# Design review: a minibinder against a Bacillaceae amidohydrolase

The target was an amidohydrolase from Bacillaceae.

Target sequence: MQAQTDVRMFTNLKTNISKDKVISTIYRKYENMNFTSWQWETLVFNGEKIVDQGISNDIAEALEKHKEFFVKHSKEESK

Starting binder: NQQLRERLEQLIRELKRILKMFEKLIDDLAELGIPDASYEIEIYVEVNKPKDEEEEELLEELRRRIREVVEELRRRLRRRRA

Predicted structure:
Amino acid sequence: MQAQTDVRMFTNLKTNISKDKVISTIYRKYENMNFTSWQWETLVFNGEKIVDQGISNDIAEALEKHKEFFVKHSKEESK
Amino acid sequence: NQQLRERLEQLIRELKRILKMFEKLIDDLAELGIPDASYEIEIYVEVNKPKDEEEEELLEELRRRIREVVEELRRRLRRRRA
């Protein structure tokens, strides 16, 4: 009954645009001896509500999405 | 054991690459000039169910190296000008 070693990694880049608006680009990884799974996701929160989101295939795409959302949702803040 | 060590080394390399790219994005966003924007990076790494003393020593080494990577990132971010 040997426990299998597994690894979990989570990273999250948060950009707080202002008051209640936050952009998060999140990486979640799970890995054991047999398989690896992972996901990149970028979310925009206004308070507790998700107001924009996207899933990406790699870090380059995810960070471009983060920048895209930064530009888009920063303009809304200037109202 | 050597397999675990190799996996942890790969994990550290992956983390360093991710953080370097985060840092570059923060620089790019700062150039866009949103005056009240701030940036946070969250990192969590978990290795479940260490089986013996050797695995525990490797896990402690991993935690130390992660802390060093995060600390170096923080120093680099503090030295940046707007």

All structures and effects on binding described here are a computer model's estimates, and none was measured.

## The first helix and the paired strand

Candidate 1 changed binder glutamate 14 to asparagine, phenylalanine 22 to leucine and serine 38 to asparagine. These substitutions greatly reduced predicted affinity and were dropped. Glu14 had made a hydrogen bond to target Tyr27 and a salt bridge to target Lys29, and the shorter, neutral asparagine kept neither. Leu22 still touched target Leu13 and Leu63 but lost the ring's reach to Thr11 and Trp40. Asn38 preserved the bonds to target Asn16, making the helix changes the likelier causes.

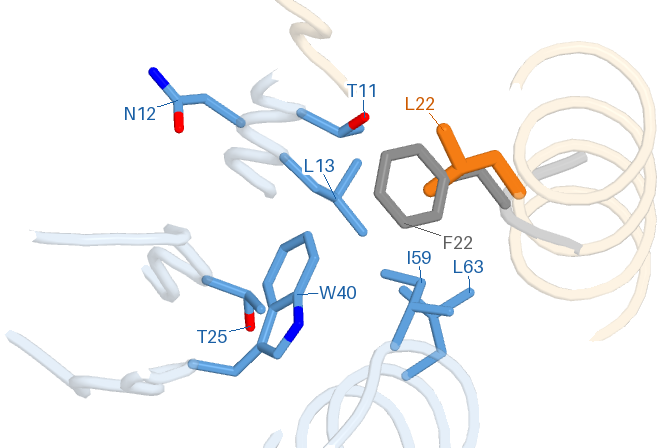
Phenylalanine 22 to leucine near target Thr11, Leu13, Trp40 and Leu63, with the old side chain gray, the new one orange and target residues blue. These views use one predicted model apiece and draw its polar contacts as dashes; some don't hold up in repeat predictions, and the text doesn't count them.

Candidate 2 changed glutamate 14 to tryptophan, glutamate 40 to alanine and isoleucine 41 to threonine. With these introduced, predicted affinity fell steeply, and the parent sequence stayed. Trp14 lay against target Met9, Thr11, Tyr27 and Trp40, but that packing came at the price of glutamate's polar bonds. Ala40 kept only backbone pairing with target Lys14, while Thr41 offered target Leu13 a less hydrophobic partner.

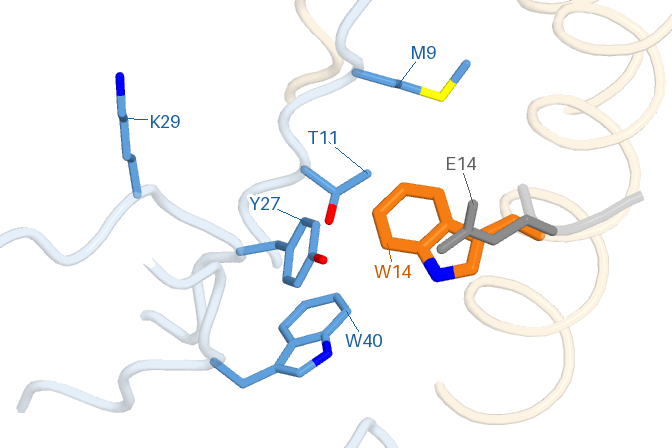
Glutamate 14 to tryptophan among target Met9, Thr11, Tyr27, Lys29 and Trp40.

Candidate 3 changed leucine 25 to tyrosine, tyrosine 39 to glutamine and glutamate 42 to aspartate. The binder's engagement was predicted to be impaired, so none was kept. Tyr25 added hydrogen bonds to the target backbone at Leu63 and Lys67, and Gln39 bonded to target Thr15. However, the shorter Asp42 lost the side-chain bonds to target Asn12 and Lys14. Binder Leu29 and Leu32 also left target Phe70, perhaps displaced by the bulkier Tyr25.

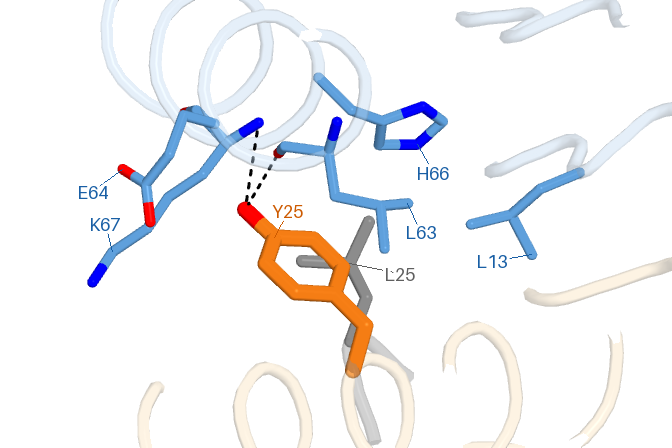
Leucine 25 to tyrosine beside target Leu13, Leu63, His66 and Lys67.

Candidate 4 changed glutamine 3 to glycine, tyrosine 44 to phenylalanine and valine 47 to leucine. The substitutions were about neutral for predicted affinity and were not adopted. Gln3 had only grazed target Met33, so glycine gave up little. Phe44 retained the backbone pairing and packing with target Phe10, suggesting that the hydroxyl was dispensable, and Leu47 took over valine's contact with target Val7.

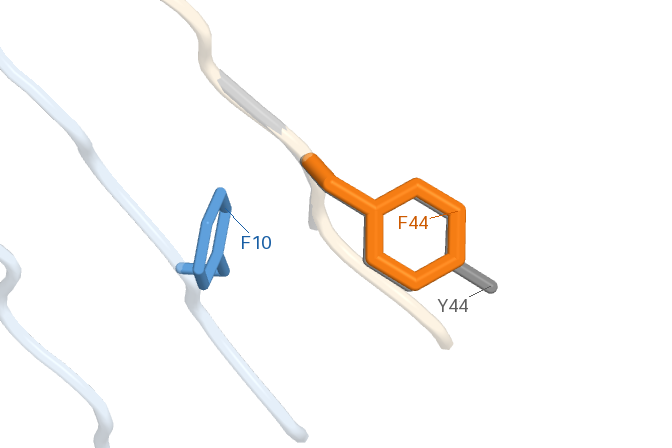
Tyrosine 44 to phenylalanine next to target Phe10.

Candidate 5 changed glutamate 14 to arginine, serine 38 to asparagine and isoleucine 43 to lysine. Modelled affinity dropped sharply, and the set was discarded. Arg14 found no stable partner, plausibly because it brought positive charge toward target Lys29. Asn38 stayed paired with the backbone of target Asn16, this time without the additional hydrogen bond. Lys43 only brushed the target, and nearby binder Val45 lost its packing on target Met9.

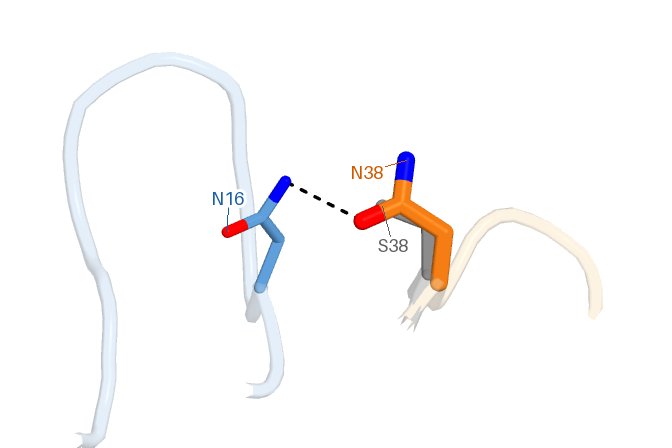
Serine 38 to asparagine next to target Asn16.

Candidate 6 changed arginine 7 to methionine, leucine 15 to alanine and methionine 21 to glutamate, all in the first helix. Engagement was expected to be preserved, and the parent sequence remained. Met7 touched target Glu31 without arginine's salt bridge or hydrogen bond. Ala15 scarcely reached target Met9, and Glu21 kept target Ile59 while losing Ala60 and Leu63. Those contacts apparently mattered little, or were offset by new ones such as binder Glu40's hydrogen bond to target Asn16.

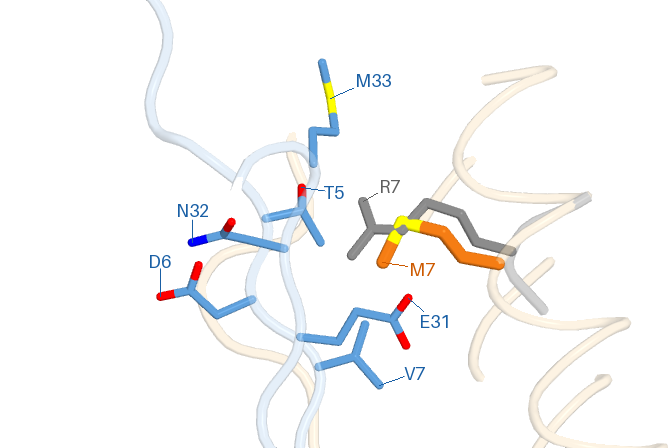
Arginine 7 to methionine near target Glu31, Asn32 and Met33.

## The groove between the target's strand and helix

Candidate 7 changed leucine 29 to phenylalanine, glutamate 40 to glutamine and isoleucine 41 to lysine. These substitutions reduced predicted affinity and were set aside. Phe29 added target Thr15 and His66 to leucine's contacts with Lys67 and Phe70. On the binder strand, though, Lys41 lost the packing on target Leu13, and positions 38 and 40 lost their backbone pairing. A charge at a hydrophobic site may have loosened this end of the strand.

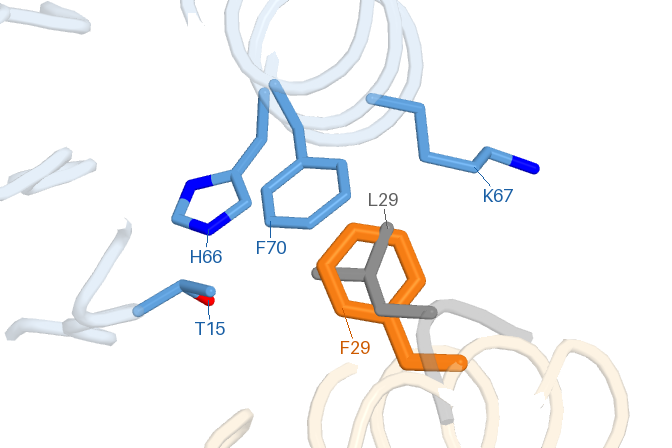
Leucine 29 to phenylalanine among target Thr15, His66, Lys67 and Phe70.

Candidate 8 changed phenylalanine 22 to tyrosine, tyrosine 44 to glutamate and lysine 49 to glutamate. With these introduced, predicted affinity rose, and the candidate became the parent sequence. Tyr22 kept the ring's packing on target Thr11, Leu13, Trp40 and Leu63 and added a hydrogen bond to Thr11. Glu44 still paired with target Phe10, and Glu49 gave up only faint contacts. Binder Glu40 also gained a salt bridge to target Lys14. The new hydroxyl was an attractive explanation, but it was never tested alone.

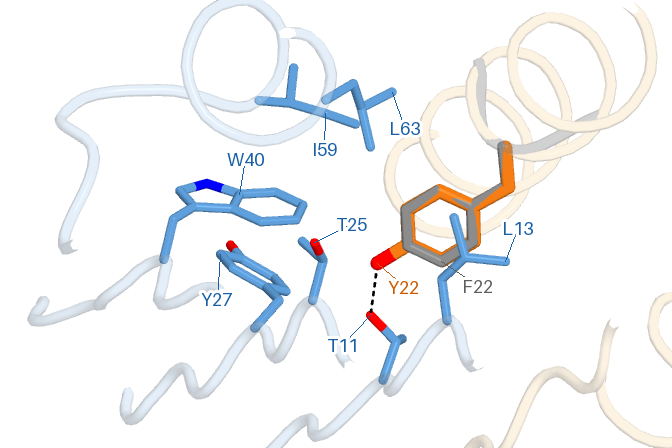
Phenylalanine 22 to tyrosine among target Thr11, Leu13, Trp40 and Leu63.

Candidate 9 changed glutamine 3 to methionine, glutamate 14 to lysine and valine 45 to leucine. Engagement was predicted to weaken, so the parent sequence stood. Met3 made no lasting contact, and Leu45 packed on target Met9 as valine had. Lys14 on the binder lost the bonds to target Tyr27 and Lys29, and binder Tyr22 came away from target Thr11. Every replacement of Glu14 had now accompanied a decline, suggesting that the acid itself mattered.

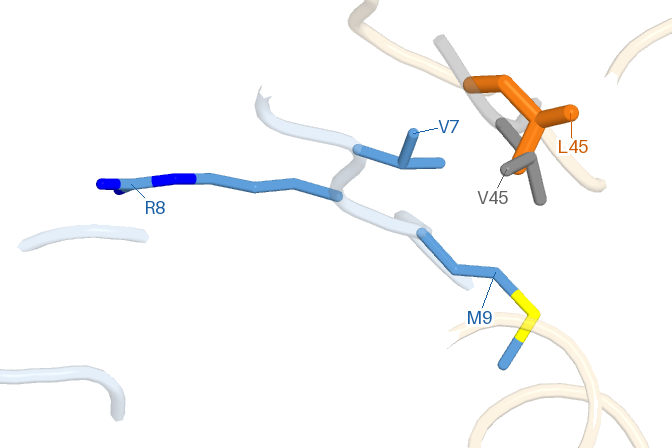
Valine 45 to leucine beside target Val7, Arg8 and Met9.

Candidate 10 changed leucine 15 to phenylalanine, isoleucine 34 to methionine and serine 38 to isoleucine. The substitutions severely reduced computed affinity and were rejected. Phe15 pressed more closely on target Met9 and Thr11, but binder Leu11 lost Met9, possibly through crowding. Met34 held target Phe70 and released Ser74. Ile38 kept backbone pairing with target Asn16 but had no hydroxyl for a side-chain bond, and binder Glu40 lost its salt bridge.

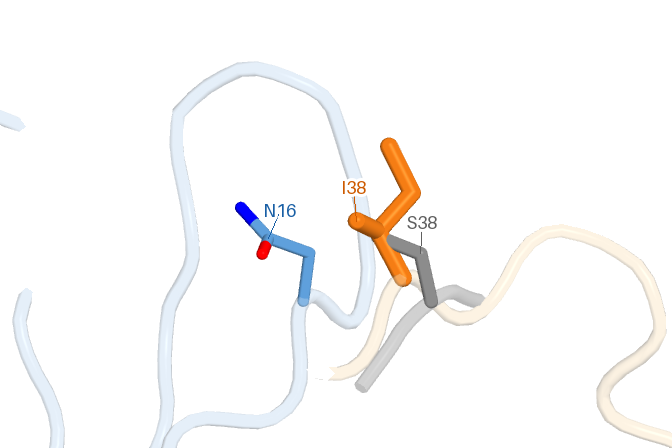
Serine 38 to isoleucine next to target Asn16.

## The strand edge and its flanking loops

Candidate 11 changed glutamine 3 to histidine, glutamate 44 to isoleucine and glutamate 46 to isoleucine. Predicted affinity held steady, and the changes were not carried forward. His3 had no regular partner. Ile44 and Ile46 maintained backbone pairing with target Phe10 and Arg8, respectively. Position 44 had now packed on Phe10 with aromatic, acidic and aliphatic side chains, so its identity seemed secondary to its place in the sheet.

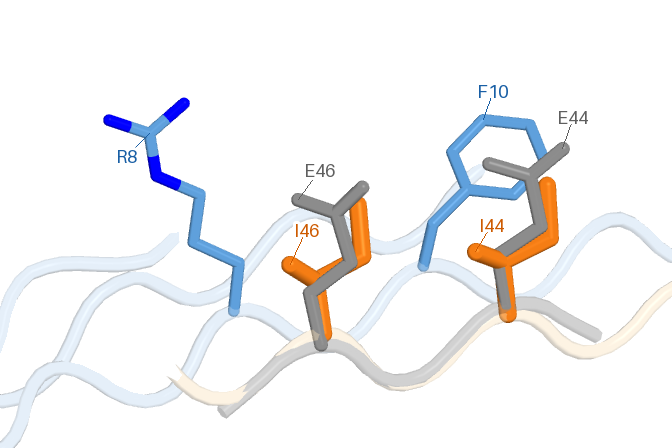
Glutamate 44 to isoleucine and glutamate 46 to isoleucine beside target Arg8 and Phe10.

Candidate 12 changed tyrosine 22 to lysine, leucine 29 to alanine and isoleucine 43 to valine. Engagement was predicted to be badly impaired, and the candidate was abandoned. The model could not place this binder reliably, so its new contacts were unknown. In the parent sequence, Tyr22 had filled a largely hydrophobic pocket, Leu29 had covered target Lys67 and Phe70, and Ile43 had touched target Thr11. Adding charge to the pocket while trimming the other side chains probably undermined the interface.

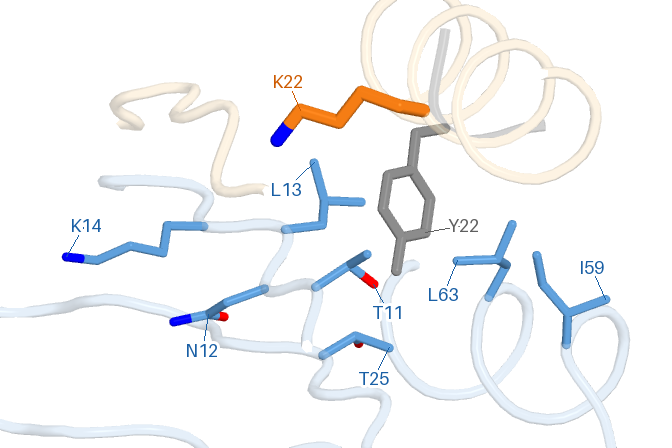
Tyrosine 22 to lysine, laid onto the parent sequence's pose, near target Thr11, Leu13, Ile59 and Leu63.

Candidate 13 changed leucine 32 to alanine, glutamate 40 to lysine and glutamate 42 to asparagine. These substitutions lowered predicted affinity and were not retained. Ala32 no longer reached target Phe70. Lys40 and Asn42 kept their backbone pairing, but the salt bridges to target Lys14 disappeared, along with the side-chain bond to target Asn12. Placing a lysine where an acid had faced that target lysine may have added repulsion.

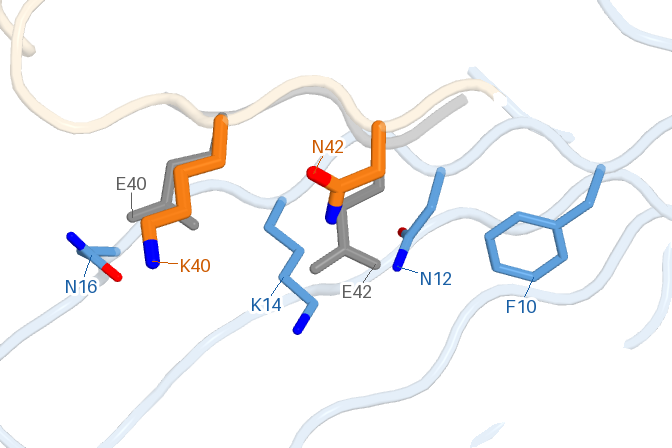
Glutamate 42 to asparagine and glutamate 40 to lysine beside target Asn12, Lys14 and Asn16.

Candidate 14 changed methionine 21 to arginine, serine 38 to threonine and valine 47 to serine. With these introduced, modelled affinity increased, and all were carried into a new parent sequence. Arg21 packed on target Ile59 and Leu63 as methionine had, presumably through its aliphatic stem. Thr38 preserved the bonds to target Asn16 with a side chain that generally favors strands. Ser47 loosened the contact with target Val7, while binder Asn48 gained packing on target Thr5. These modest shifts did not clearly explain the gain.

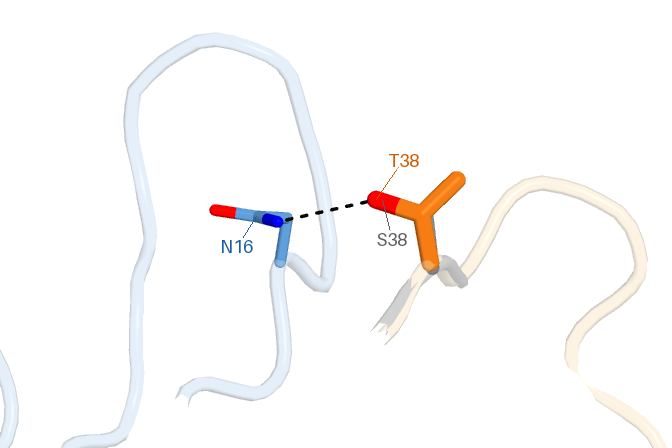
Serine 38 to threonine next to target Asn16.

Candidate 15 changed aspartate 36 to isoleucine, alanine 37 to isoleucine and glutamate 46 to threonine. Engagement was expected to suffer, and the parent sequence was kept. Ile36 only skimmed target Asn16 and Ile17, Ile37 packed on target Phe70, and Thr46 stayed paired with target Arg8. Elsewhere, binder Tyr39 left target Thr15, Glu40 lost its salt bridge and Arg21 left target Leu63. The bulkier loop may have shifted the adjoining strand.

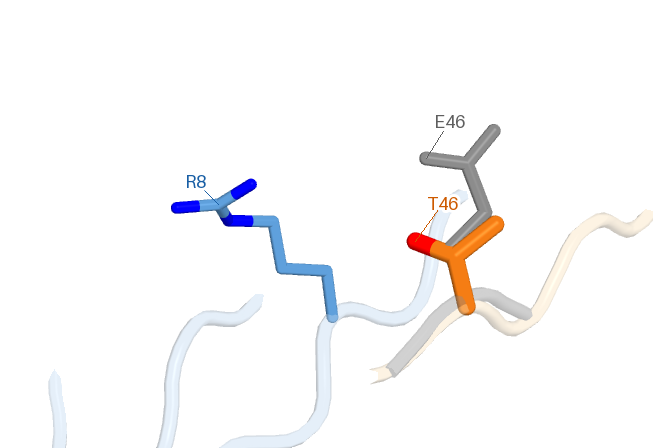
Glutamate 46 to threonine next to target Arg8.

Candidate 16 changed arginine 7 to methionine, alanine 37 to isoleucine and isoleucine 43 to valine. The substitutions reduced expected affinity and were dropped. Met7 traded the salt bridge to target Glu31 for packing, a change tolerated in candidate 6. Val43 touched target Met9 instead of Thr11. Ile37 now met target Thr15, which binder Tyr39 again lost, adding to the suspicion that position 37 had little spare room.

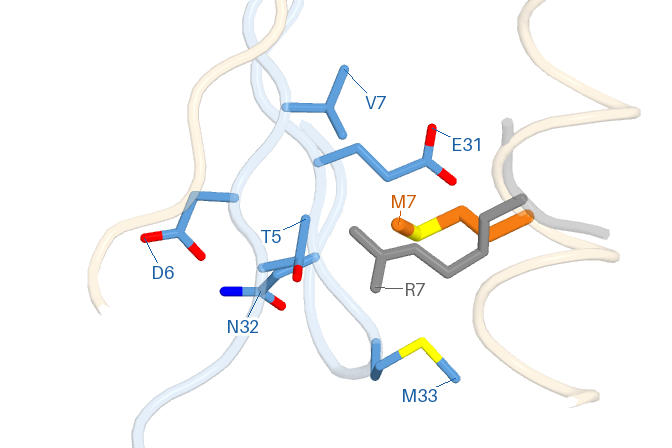
Arginine 7 to methionine near target Thr5, Glu31, Asn32 and Met33.

Candidate 17 changed tyrosine 22 to asparagine, isoleucine 34 to lysine and asparagine 48 to serine. Predicted affinity fell heavily, leaving the parent sequence in place. Asn22 touched only target Leu13, giving up the Thr11 hydrogen bond and most of the pocket. Lys34 kept target Phe70 and Ser74 and added Ile17. Ser48 still bonded to target Asp6 but lost Gln4 and Thr5. The emptied pocket was the likeliest cause, consistent with the other nonaromatic residues tried there.

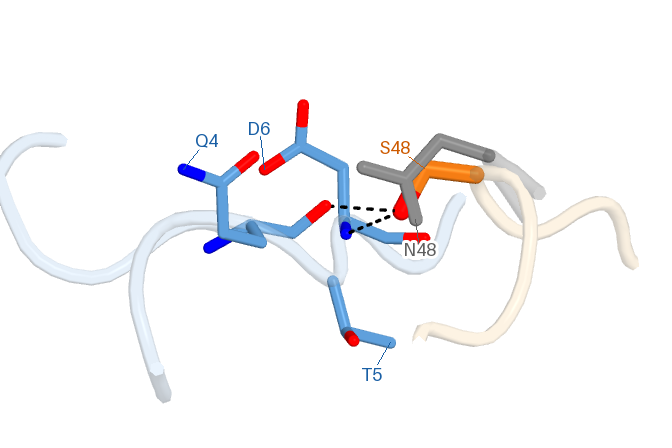
Asparagine 48 to serine beside target Gln4, Thr5 and Asp6.

Candidate 18 changed glutamine 3 to arginine, tyrosine 39 to phenylalanine and glutamate 46 to threonine. Engagement was predicted to be much weaker, and the changes were discarded. Each new residue kept its predecessor's contact, with target Met33, Thr15 and Arg8, respectively. Elsewhere, binder Arg21 lost target Leu63, Ile34 lost target Ser74, and Glu42 lost its side-chain bond to target Asn12. The contacts did not account for so large a decline.

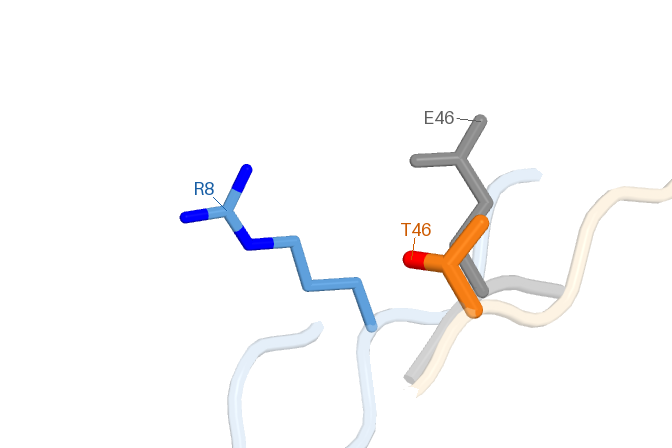
Glutamate 46 to threonine alongside target Arg8.

## The whole interface

Candidate 14, which inherited the changes of candidate 8, was the best design overall. It was predicted to bind better than the starting binder, through a confidently modelled interface.

Final binder: NQQLRERLEQLIRELKRILKRYEKLIDDLAELGIPDATYEIEIEVESNEPKDEEEEELLEELRRRIREVVEELRRRLRRRRA

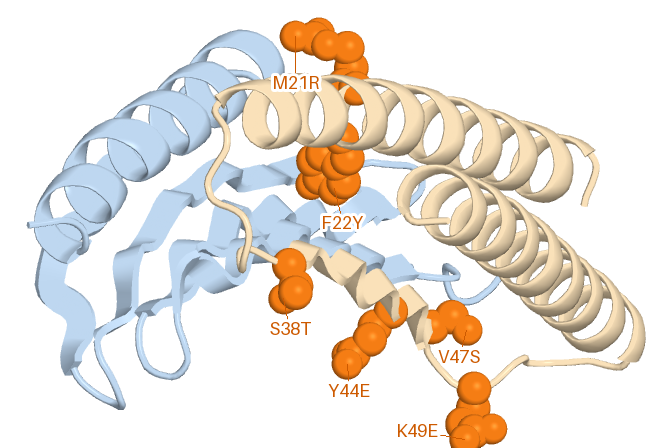
The final complex, with the target pale blue, the binder pale orange and side chains that differ from the start as orange spheres.

The predictions favored a binder strand paired along the target from Asp6 to Asn16, with a helix covering the adjacent hydrophobic groove. Because changes always came in groups, the preferences at individual positions remained inferences.

On the binder helix, the favored residues were an aromatic at 22, ideally tyrosine, filling the pocket of target Thr11, Leu13, Trp40 and Leu63, and glutamate at 14 facing target Tyr27 and Lys29. Leucines at 25, 29 and 32, followed by Ile34, covered the target helix from Leu63 to Ser74. On the binder strand, the better designs had a small hydroxyl side chain at 38 for target Asn16, glutamates at 40 and 42 for target Lys14, and isoleucine at 41 for target Leu13. Asn48 held the far end against target Gln4 to Asp6. Binder positions 21, 44 and 47 accepted varied chemistry.

The predictions argued against replacing binder Glu14, losing the ring at 22, putting polar residues at 41, removing both acids opposite target Lys14, or adding bulk at 37. Extra contacts from a larger side chain were no assurance of better predicted binding when existing bonds and packing were lost.